Shaping a nanobody against limonene-1,2-epoxide hydrolase

The problem at this site was to cover a hydrophobic patch while accommodating the charged and polar groups around it. On the target, limonene-1,2-epoxide hydrolase from an unclassified Novosphingobium, leucines, isoleucines and a phenylalanine lay close to an arginine, an aspartate, a histidine and an asparagine. All structures and binding outcomes described here were computed, and none was measured.

Target sequence: MSNAELVRTFLERWDHSDIAGAFALMSTDIVYKNTGYPDAVGHEAVRNTLARLIDGTTPMTSVIHAVAENTDGIVMTERTDTLHHPNGAISFPVMGAFDVSNGLISGWRDYFDASIFKAG

Starting nanobody: EVQLVESGGGLVQAGGSLRLSCVASGITDDLINMAWYRQPPGNERDWVATIFFRLIGYADSVKGRFTVSRDNAKNTLYLQMNSLEPEDTATYYCWDRPNKIWGQGTLVTVSS

The two are predicted to dock like this:
């Protein structure tokens, strides 16, 4: 499985609300960089960061527009992510970068326009 | 520790306005996933409005009359209530969805 295929599988698990399956693809020392949040290191810190976004059955889904893997094995994605909430959905473009080590995602960096924090 | 404190309730005549405040402590983001609920006397809590990132949603019964806003510098969520009706009489609660924490509530009484 290529690093790009691993990252596609990771995003697909979020799409299907397979949270445990998504975490199973993350290394125990994963560094998660999400725009507007402090870096999260390790599974527990990632869970805490995501708890502000995902609540109960409020899945995060992605439409992948492009995937590229460079010669160092870093995977880059151009996506539109959607946060689903009981009262509506928010879609926004995301550029992602992923590090892979020993067949697990060891770095996850999402970049997007911080305007999504702004109330309308 | 997360705490939410509502204020601004009171007695108001029908057609009047009130602004409720919910001061949040222990929340380190920009109040990105919060809601207002209300509990009419003898009834269950009903959803009023939600703020989720830039998304703002309202119950049909309050659309056009109520407005949610926030002041992140003061860690405060607001509910501006205009054109109040006796049916709006309730204890109003703010709710932080990720932490599942309610405030203590503030009573709004709308007289005819």
């Amino acid at each position: 499985m290529s690093n790009a295929e691993l990252v596609r599988t990771f995003l697909e698990r979020w799409d299907h609300s397979d949270i445990a399956g998504a975490f199973a693809l993350m290394s125990t020392d994963i560094v998660y960089k999400n725009t507007g949040y402090p870096d999260a290191v390790g599974h527990e810190a990632v869970r805490n960061t995501l708890a502000r976004l995902i609540d109960g059955t409020t899945p995060m889904t992605s439409v992948i527009h492009a995937v590229a893997e460079n010669t160092d094995g870093i995977v880059m994605t151009e996506r539109t992510d959607t946060l689903h909430h009981p009262n509506g959905a928010i879609s926004f473009p995301v550029m992602g970068a992923f590090d892979v080590s020993n067949g697990l995602i060891s770095g996850w960096r999402d970049y997007f326009d911080a305007s999504i924090f702004k109330a309308g | 520790e997360v705490q939410l404190v509502e204020s601004g309730g009171g007695l108001v005549q029908a057609g009047g306005s009130l602004r409720l405040s919910c001061v949040a402590s222990g929340i380190t983001d920009d109040l990105i996933n919060m809601a207002w609920y209300r509990q009419p006397p003898g009834n269950e809590r009903d959803w009023v409005a939600t703020i989720f990132f830039r998304l703002i949603g309202y119950a049909d019964s309050v659309k056009g009359r109520f407005t949610v806003s926030r002041d992140n510098a003061k860690n405060t969520l607001y509910l501006q209530m205009n054109s109040l009706e006796p049916e709006d009489t309730a204890t109003y609660y703010c709710w932080d969805r990720p932490n599942k924490i309610w405030g203590q509530g503030t009573l709004v009484t709308v007289s005819s």

Residues are numbered sequentially along each chain, without an antibody scheme. In the starting model, binder F52 and F53 in CDR2 covered the patch formed by target L53, L83, I90, I116 and F117. Binder N33 and T50 hydrogen-bonded to target H85 and N87, respectively. Binder D29 and D96 formed salt bridges with target R52, as did binder R97 and K100 with target D55. Each variant was made from the running best, initially this design, and compared with it.

The CDR1 swap D29Y ranked worse. The aspartate had paired with target R52, and the tyrosine variant could not be placed on the target with confidence. Losing a negative charge beside the arginine is the likely cost.

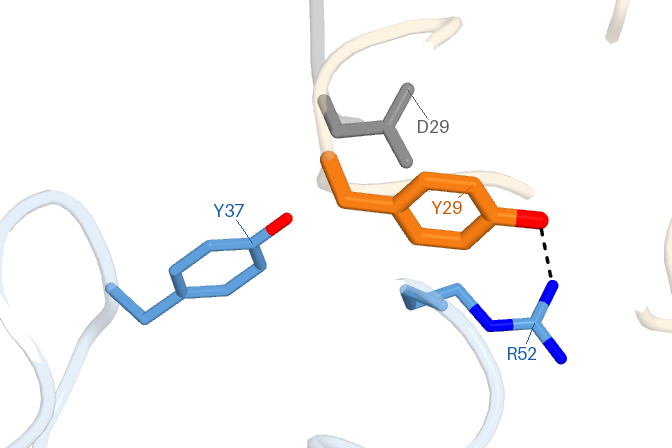
D29Y is shown with the old side chain in gray, the new one in orange and target Y37 and R52 in blue. Here and below, any dashes link polar atoms that lie close in one sampled model; the text counts only contacts that most of the models share.

T50S, in CDR2, was predicted to be about neutral and was not kept. Threonine had rested against target H85 and N87 and hydrogen-bonded to the latter, whereas serine only grazed them. Binder I32 also lost target F117, and binder R54 lost target I90 and a hydrogen bond to the S91 backbone. The contacts do not explain why this cost so little.

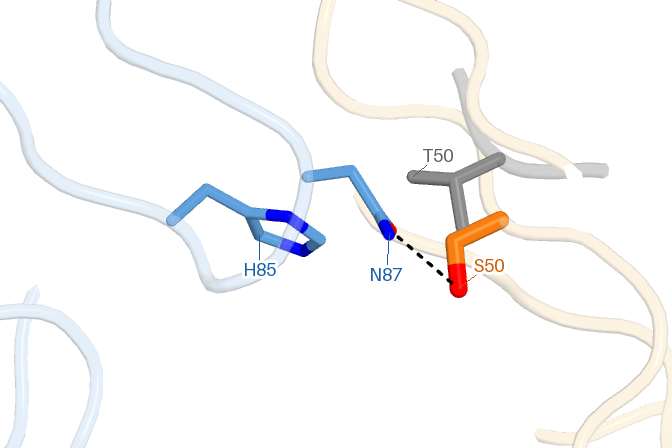
T50S is shown beside target H85 and N87.

With D30E/F53H/I56L, the modelled interaction got weaker. Binder D30 had only brushed target F117 and binder I56 had touched target A119, while F53 had sat in the middle of the hydrophobic patch. A polar histidine there is the natural suspect, but the swaps came together and gave no reliable pose.

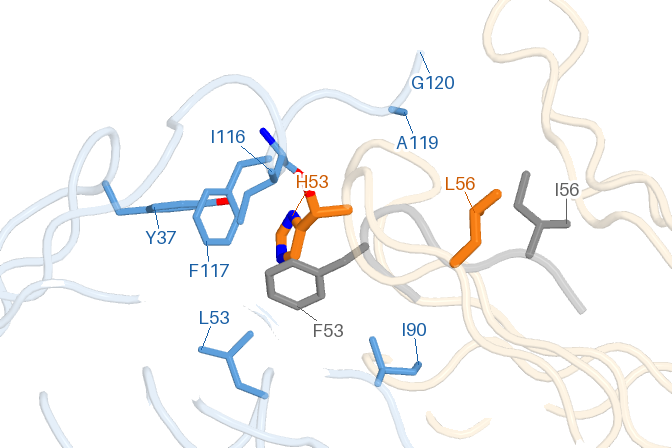
F53H and I56L are shown with target residues including L53, I90, I116, F117 and A119.

F52D/R54Y/L55F, all in CDR2, was a predicted loss. F52 had lain against target L83, H85 and I90, R54 against I90 and I116, and L55 against G88 and I90. The new placement was uncertain. A carboxylate would pay to shed its water on so apolar a surface, though the new rings may also have fitted poorly.

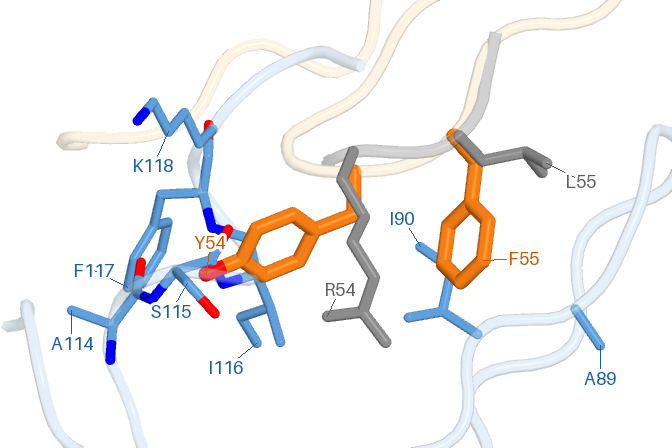
R54Y and L55F are laid onto the earlier pose, near target A89, I90 and I116.

I51V/F52Q/F53A was predicted to be deleterious. It shortened a side chain that had touched target A119 and removed both rings from the patch, leaving no trustworthy pose. Glutamine and alanine probably supplied too little hydrophobic surface.

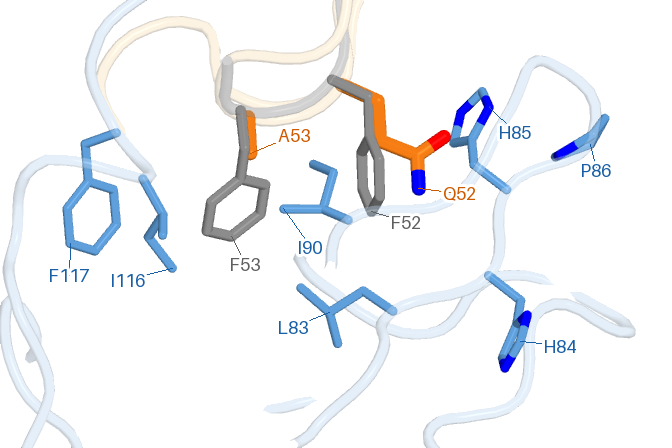
F52Q and F53A are laid onto the earlier pose, with target L83, H85, I90, I116 and F117.

The variant I32V/F53Y/L55F ranked worse, so the starting design remained the running best. Binder I32 in CDR1 had leaned on target R52 and F117. The swaps trimmed that side chain, brought a hydroxyl to the apolar patch and added bulk beside target G88 and I90. Without a dependable model of the complex, any of these could be responsible.

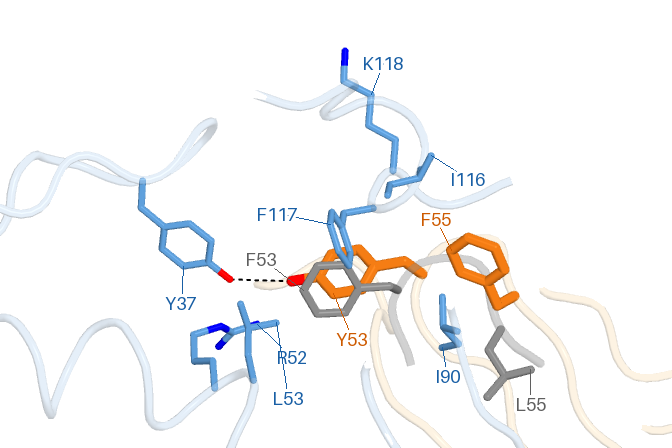
F53Y and L55F are shown with target R52, L53, I90, I116 and F117.

F53L alone was a predicted gain and became the running best. The new leucine kept contact with target L53, I90, I116 and F117 but did not reach L83, and binder I32 lost target F117. Added contact therefore cannot account for the gain. Perhaps a smaller, branched and still fully apolar side chain settled into the patch more easily than a flat ring.

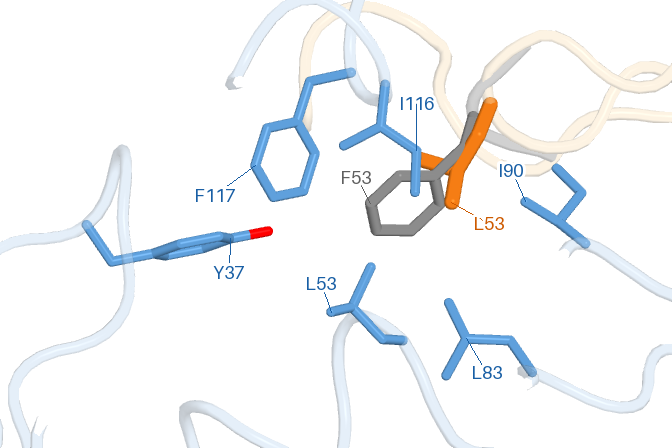
F53L is shown among target L53, L83, I90, I116 and F117.

N33S/T50A ranked far worse. Binder N33 and T50 had supplied hydrogen bonds to target H85 and N87, and the variant had no well-defined placement. Serine may be too short to reach the histidine, and alanine has no hydroxyl. The earlier tolerance of T50S points toward position 33, but neither of these swaps was tested alone.

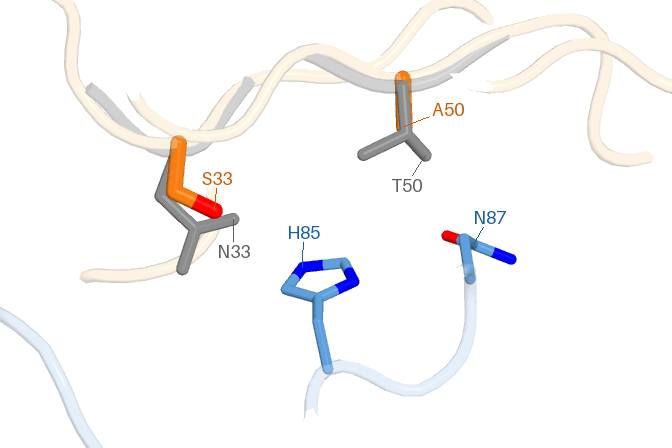
N33S and T50A are laid onto the earlier pose beside target H85 and N87.

F52L alone produced a large predicted loss. The ring had spanned target L83, H85 and I90, and with leucine no convincing pose emerged. The very swap that was favored at position 53 was thus costly next door. Hydrophobicity seems insufficient at position 52, which may need the reach and flat face of a ring.

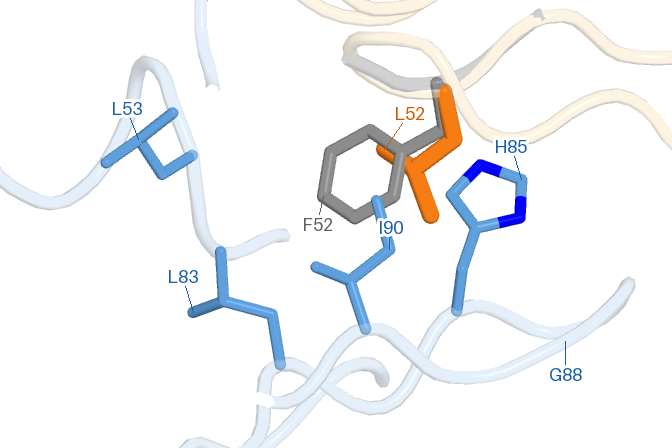
F52L is laid onto the earlier pose among target L53, L83, H85, G88 and I90.

With F52W/I56T/G57Y, the modelled interaction got stronger, and all three swaps were carried forward. Tryptophan kept target L83, H85 and I90, added H84 and A89, and hydrogen-bonded to the backbone of target L53. Y57 lay against target N87 and G88, where glycine had made no lasting contact, and position 56 had no steady partner before or after. Binder I32 gained contact with target R52, while binder L53 lost target I90 and I116 and binder R54 lost its bond to target S91. Broader aromatic coverage plausibly outweighed those losses, although the credit cannot be divided.

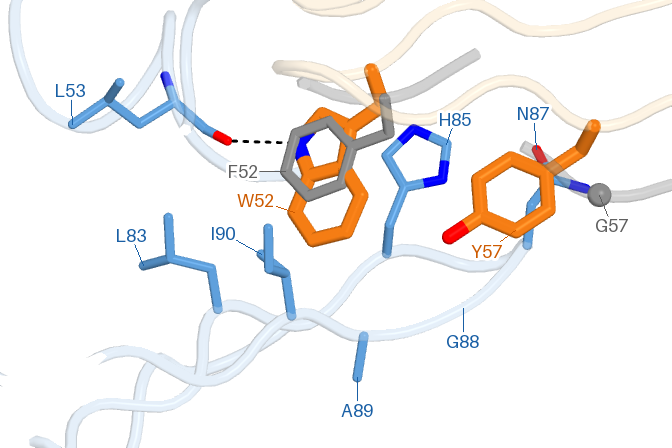
F52W and G57Y are shown with target L53, L83, H85, N87, G88, A89 and I90.

Y57G/R97I was predicted to be strongly deleterious. It took the tyrosine off target N87 and G88 and put a β-branched residue in place of the CDR3 arginine, which by then rested on target H85. The variant could not be reliably positioned. The result fits a useful role for Y57, but isoleucine may also have disturbed CDR3.

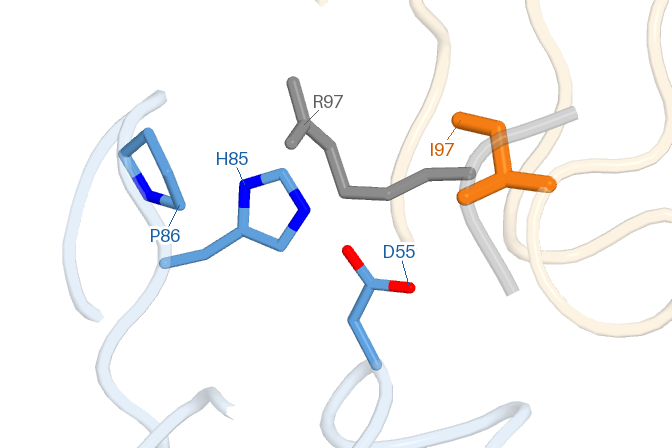
R97I is shown near target D55, H85 and P86.

The binder swap L53M ranked about the same, and leucine stayed. Methionine retained the contact with target F117 and also reached L83. This position apparently accepted either medium-sized apolar side chain, with no clear reward for the extra reach.

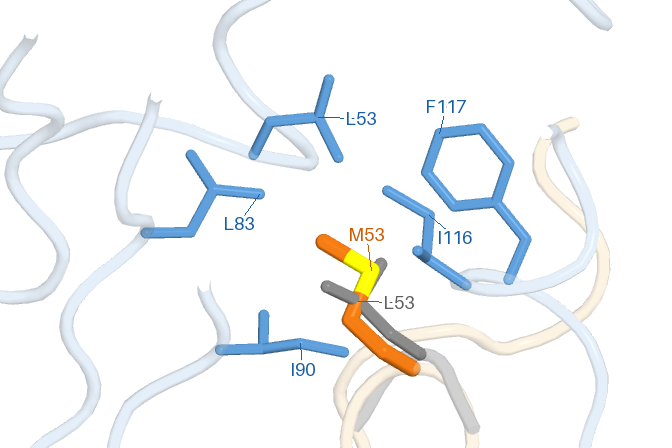
Binder L53M is shown among target L53, L83, I90, I116 and F117.

R97G/N99A, in CDR3, was predicted to be beneficial and became the running best. Glycine gave up the arginine's contact with target H85, and alanine just skimmed target R52, where asparagine had had no steady partner. Binder I27 came to rest against R52, while binder T50 lost its packing against target N87 but kept the hydrogen bond. These small shifts do not readily explain the gain, though smaller side chains may have let the loop relax. Arginine at 97 was evidently dispensable in this setting.

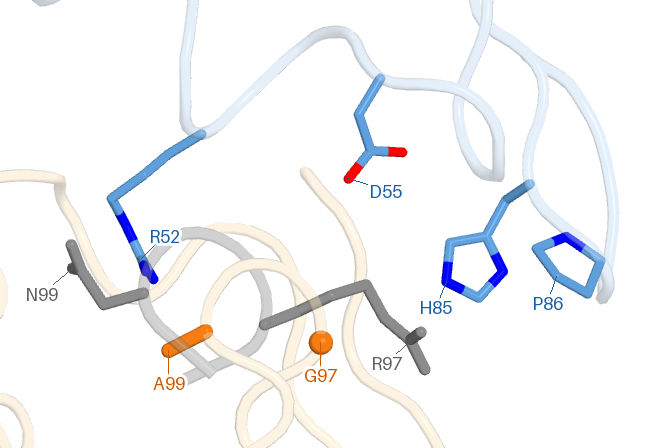
R97G and N99A are shown with target R52, D55, H85 and P86.

Y57V/D96Y weakened the modelled interaction. Valine only glanced off target N87, where tyrosine had covered N87 and G88, and Y96 found no stable contact to replace the aspartate's salt bridge with target R52. Binder I27 also lost R52. New packing of binder T50, I51 and L53 against target N87, A119 and I90, respectively, did not compensate. The missing ring, the missing charge or both could explain the loss.

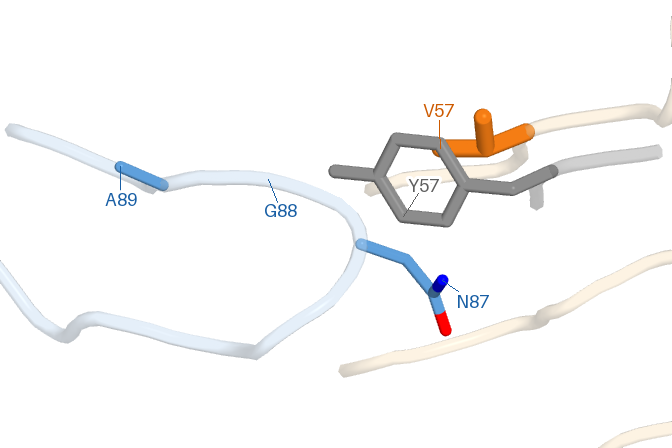
Y57V is shown beside target N87, G88 and A89.

I27E/T50W/D96E ranked far worse. Binder I27 and D96 had both engaged target R52, and T50 had hydrogen-bonded to target N87. No credible pose was found, despite the extra acid offered to the arginine. Tryptophan may have been too bulky at position 50, and glutamate at 96 may have carried its charge too far out.

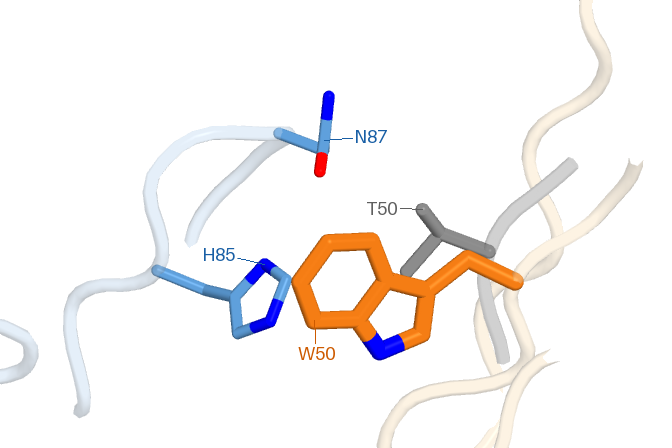
T50W is shown beside target H85 and N87.

For I32F/N33T/P98W, the predicted loss was large. Binder I32 had contacted target R52 and L53, binder P98 had flanked R52, and N33 had bonded to target H85. The new arrangement was unresolved, but large rings could have crowded the arginine, and threonine could have fallen short of the histidine.

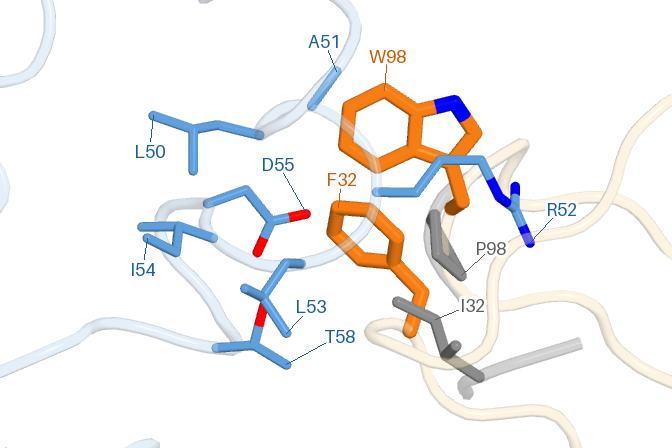
I32F and P98W are laid onto the earlier pose, near target R52, L53 and D55.

I27P/W52Y ranked far worse. Proline lost the isoleucine's contact with target R52, and the salt bridge from binder D96 to R52 disappeared too. Tyrosine hydrogen-bonded to the backbone of target L53 and kept L83, H85 and I90, but missed H84 and A89. Binder L53 regained target I90 and I116 without offsetting this. The cost may have come from proline reshaping CDR1, from the smaller ring, or from both.

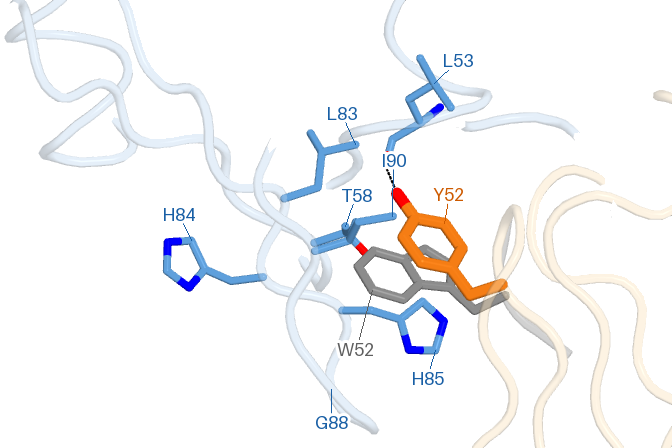
W52Y is shown with target L53, L83, H84, H85 and I90.

The best design overall carried F52W/F53L/I56T/G57Y/R97G/N99A. It ranked far better than the start, although its interface was predicted with only moderate confidence.

Final nanobody: EVQLVESGGGLVQAGGSLRLSCVASGITDDLINMAWYRQPPGNERDWVATIWLRLTYYADSVKGRFTVSRDNAKNTLYLQMNSLEPEDTATYYCWDGPAKIWGQGTLVTVSS

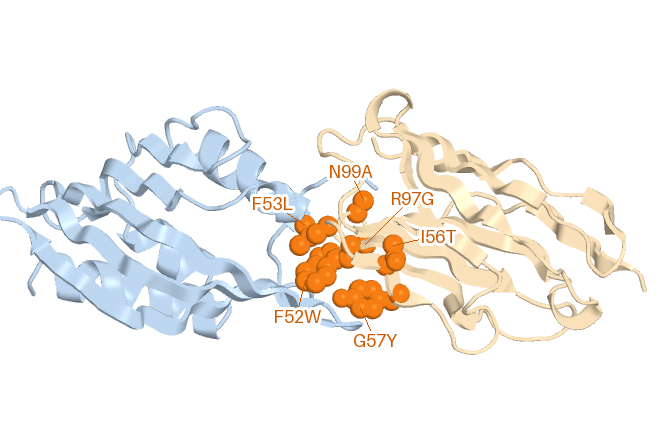
The whole final complex is shown with the target in pale blue, the binder in pale orange and the side chains that differ from the start as orange spheres.

Against this target, the predictions favor a CDR2 with differently shaped hydrophobic side chains next to each other. Binder position 52 does best with a broad aromatic, here tryptophan, across target L83, H84, H85, A89 and I90, and position 53 with leucine or methionine near target F117. Binder R54 and L55 complete the cover over target I90, with R54 also making a backbone hydrogen bond to I116. A tyrosine at 57 over target N87 and G88 appears useful, though it was never isolated.

Around that core, the predictions favor keeping binder D29 and D96 paired with target R52, flanked by the apolar binder residues I27, I32 and P98. They also favor asparagine at 33 for target H85, a small hydroxyl-bearing residue at 50 near target N87, and small residues at 97 and 99, which were tested as a pair. The clearest things to avoid are leucine at 52 and trading the acid at 29 for tyrosine. Combined swaps argue more tentatively against strongly polar side chains on the hydrophobic patch and bulky rings at binder positions 32, 50, 96 and 98.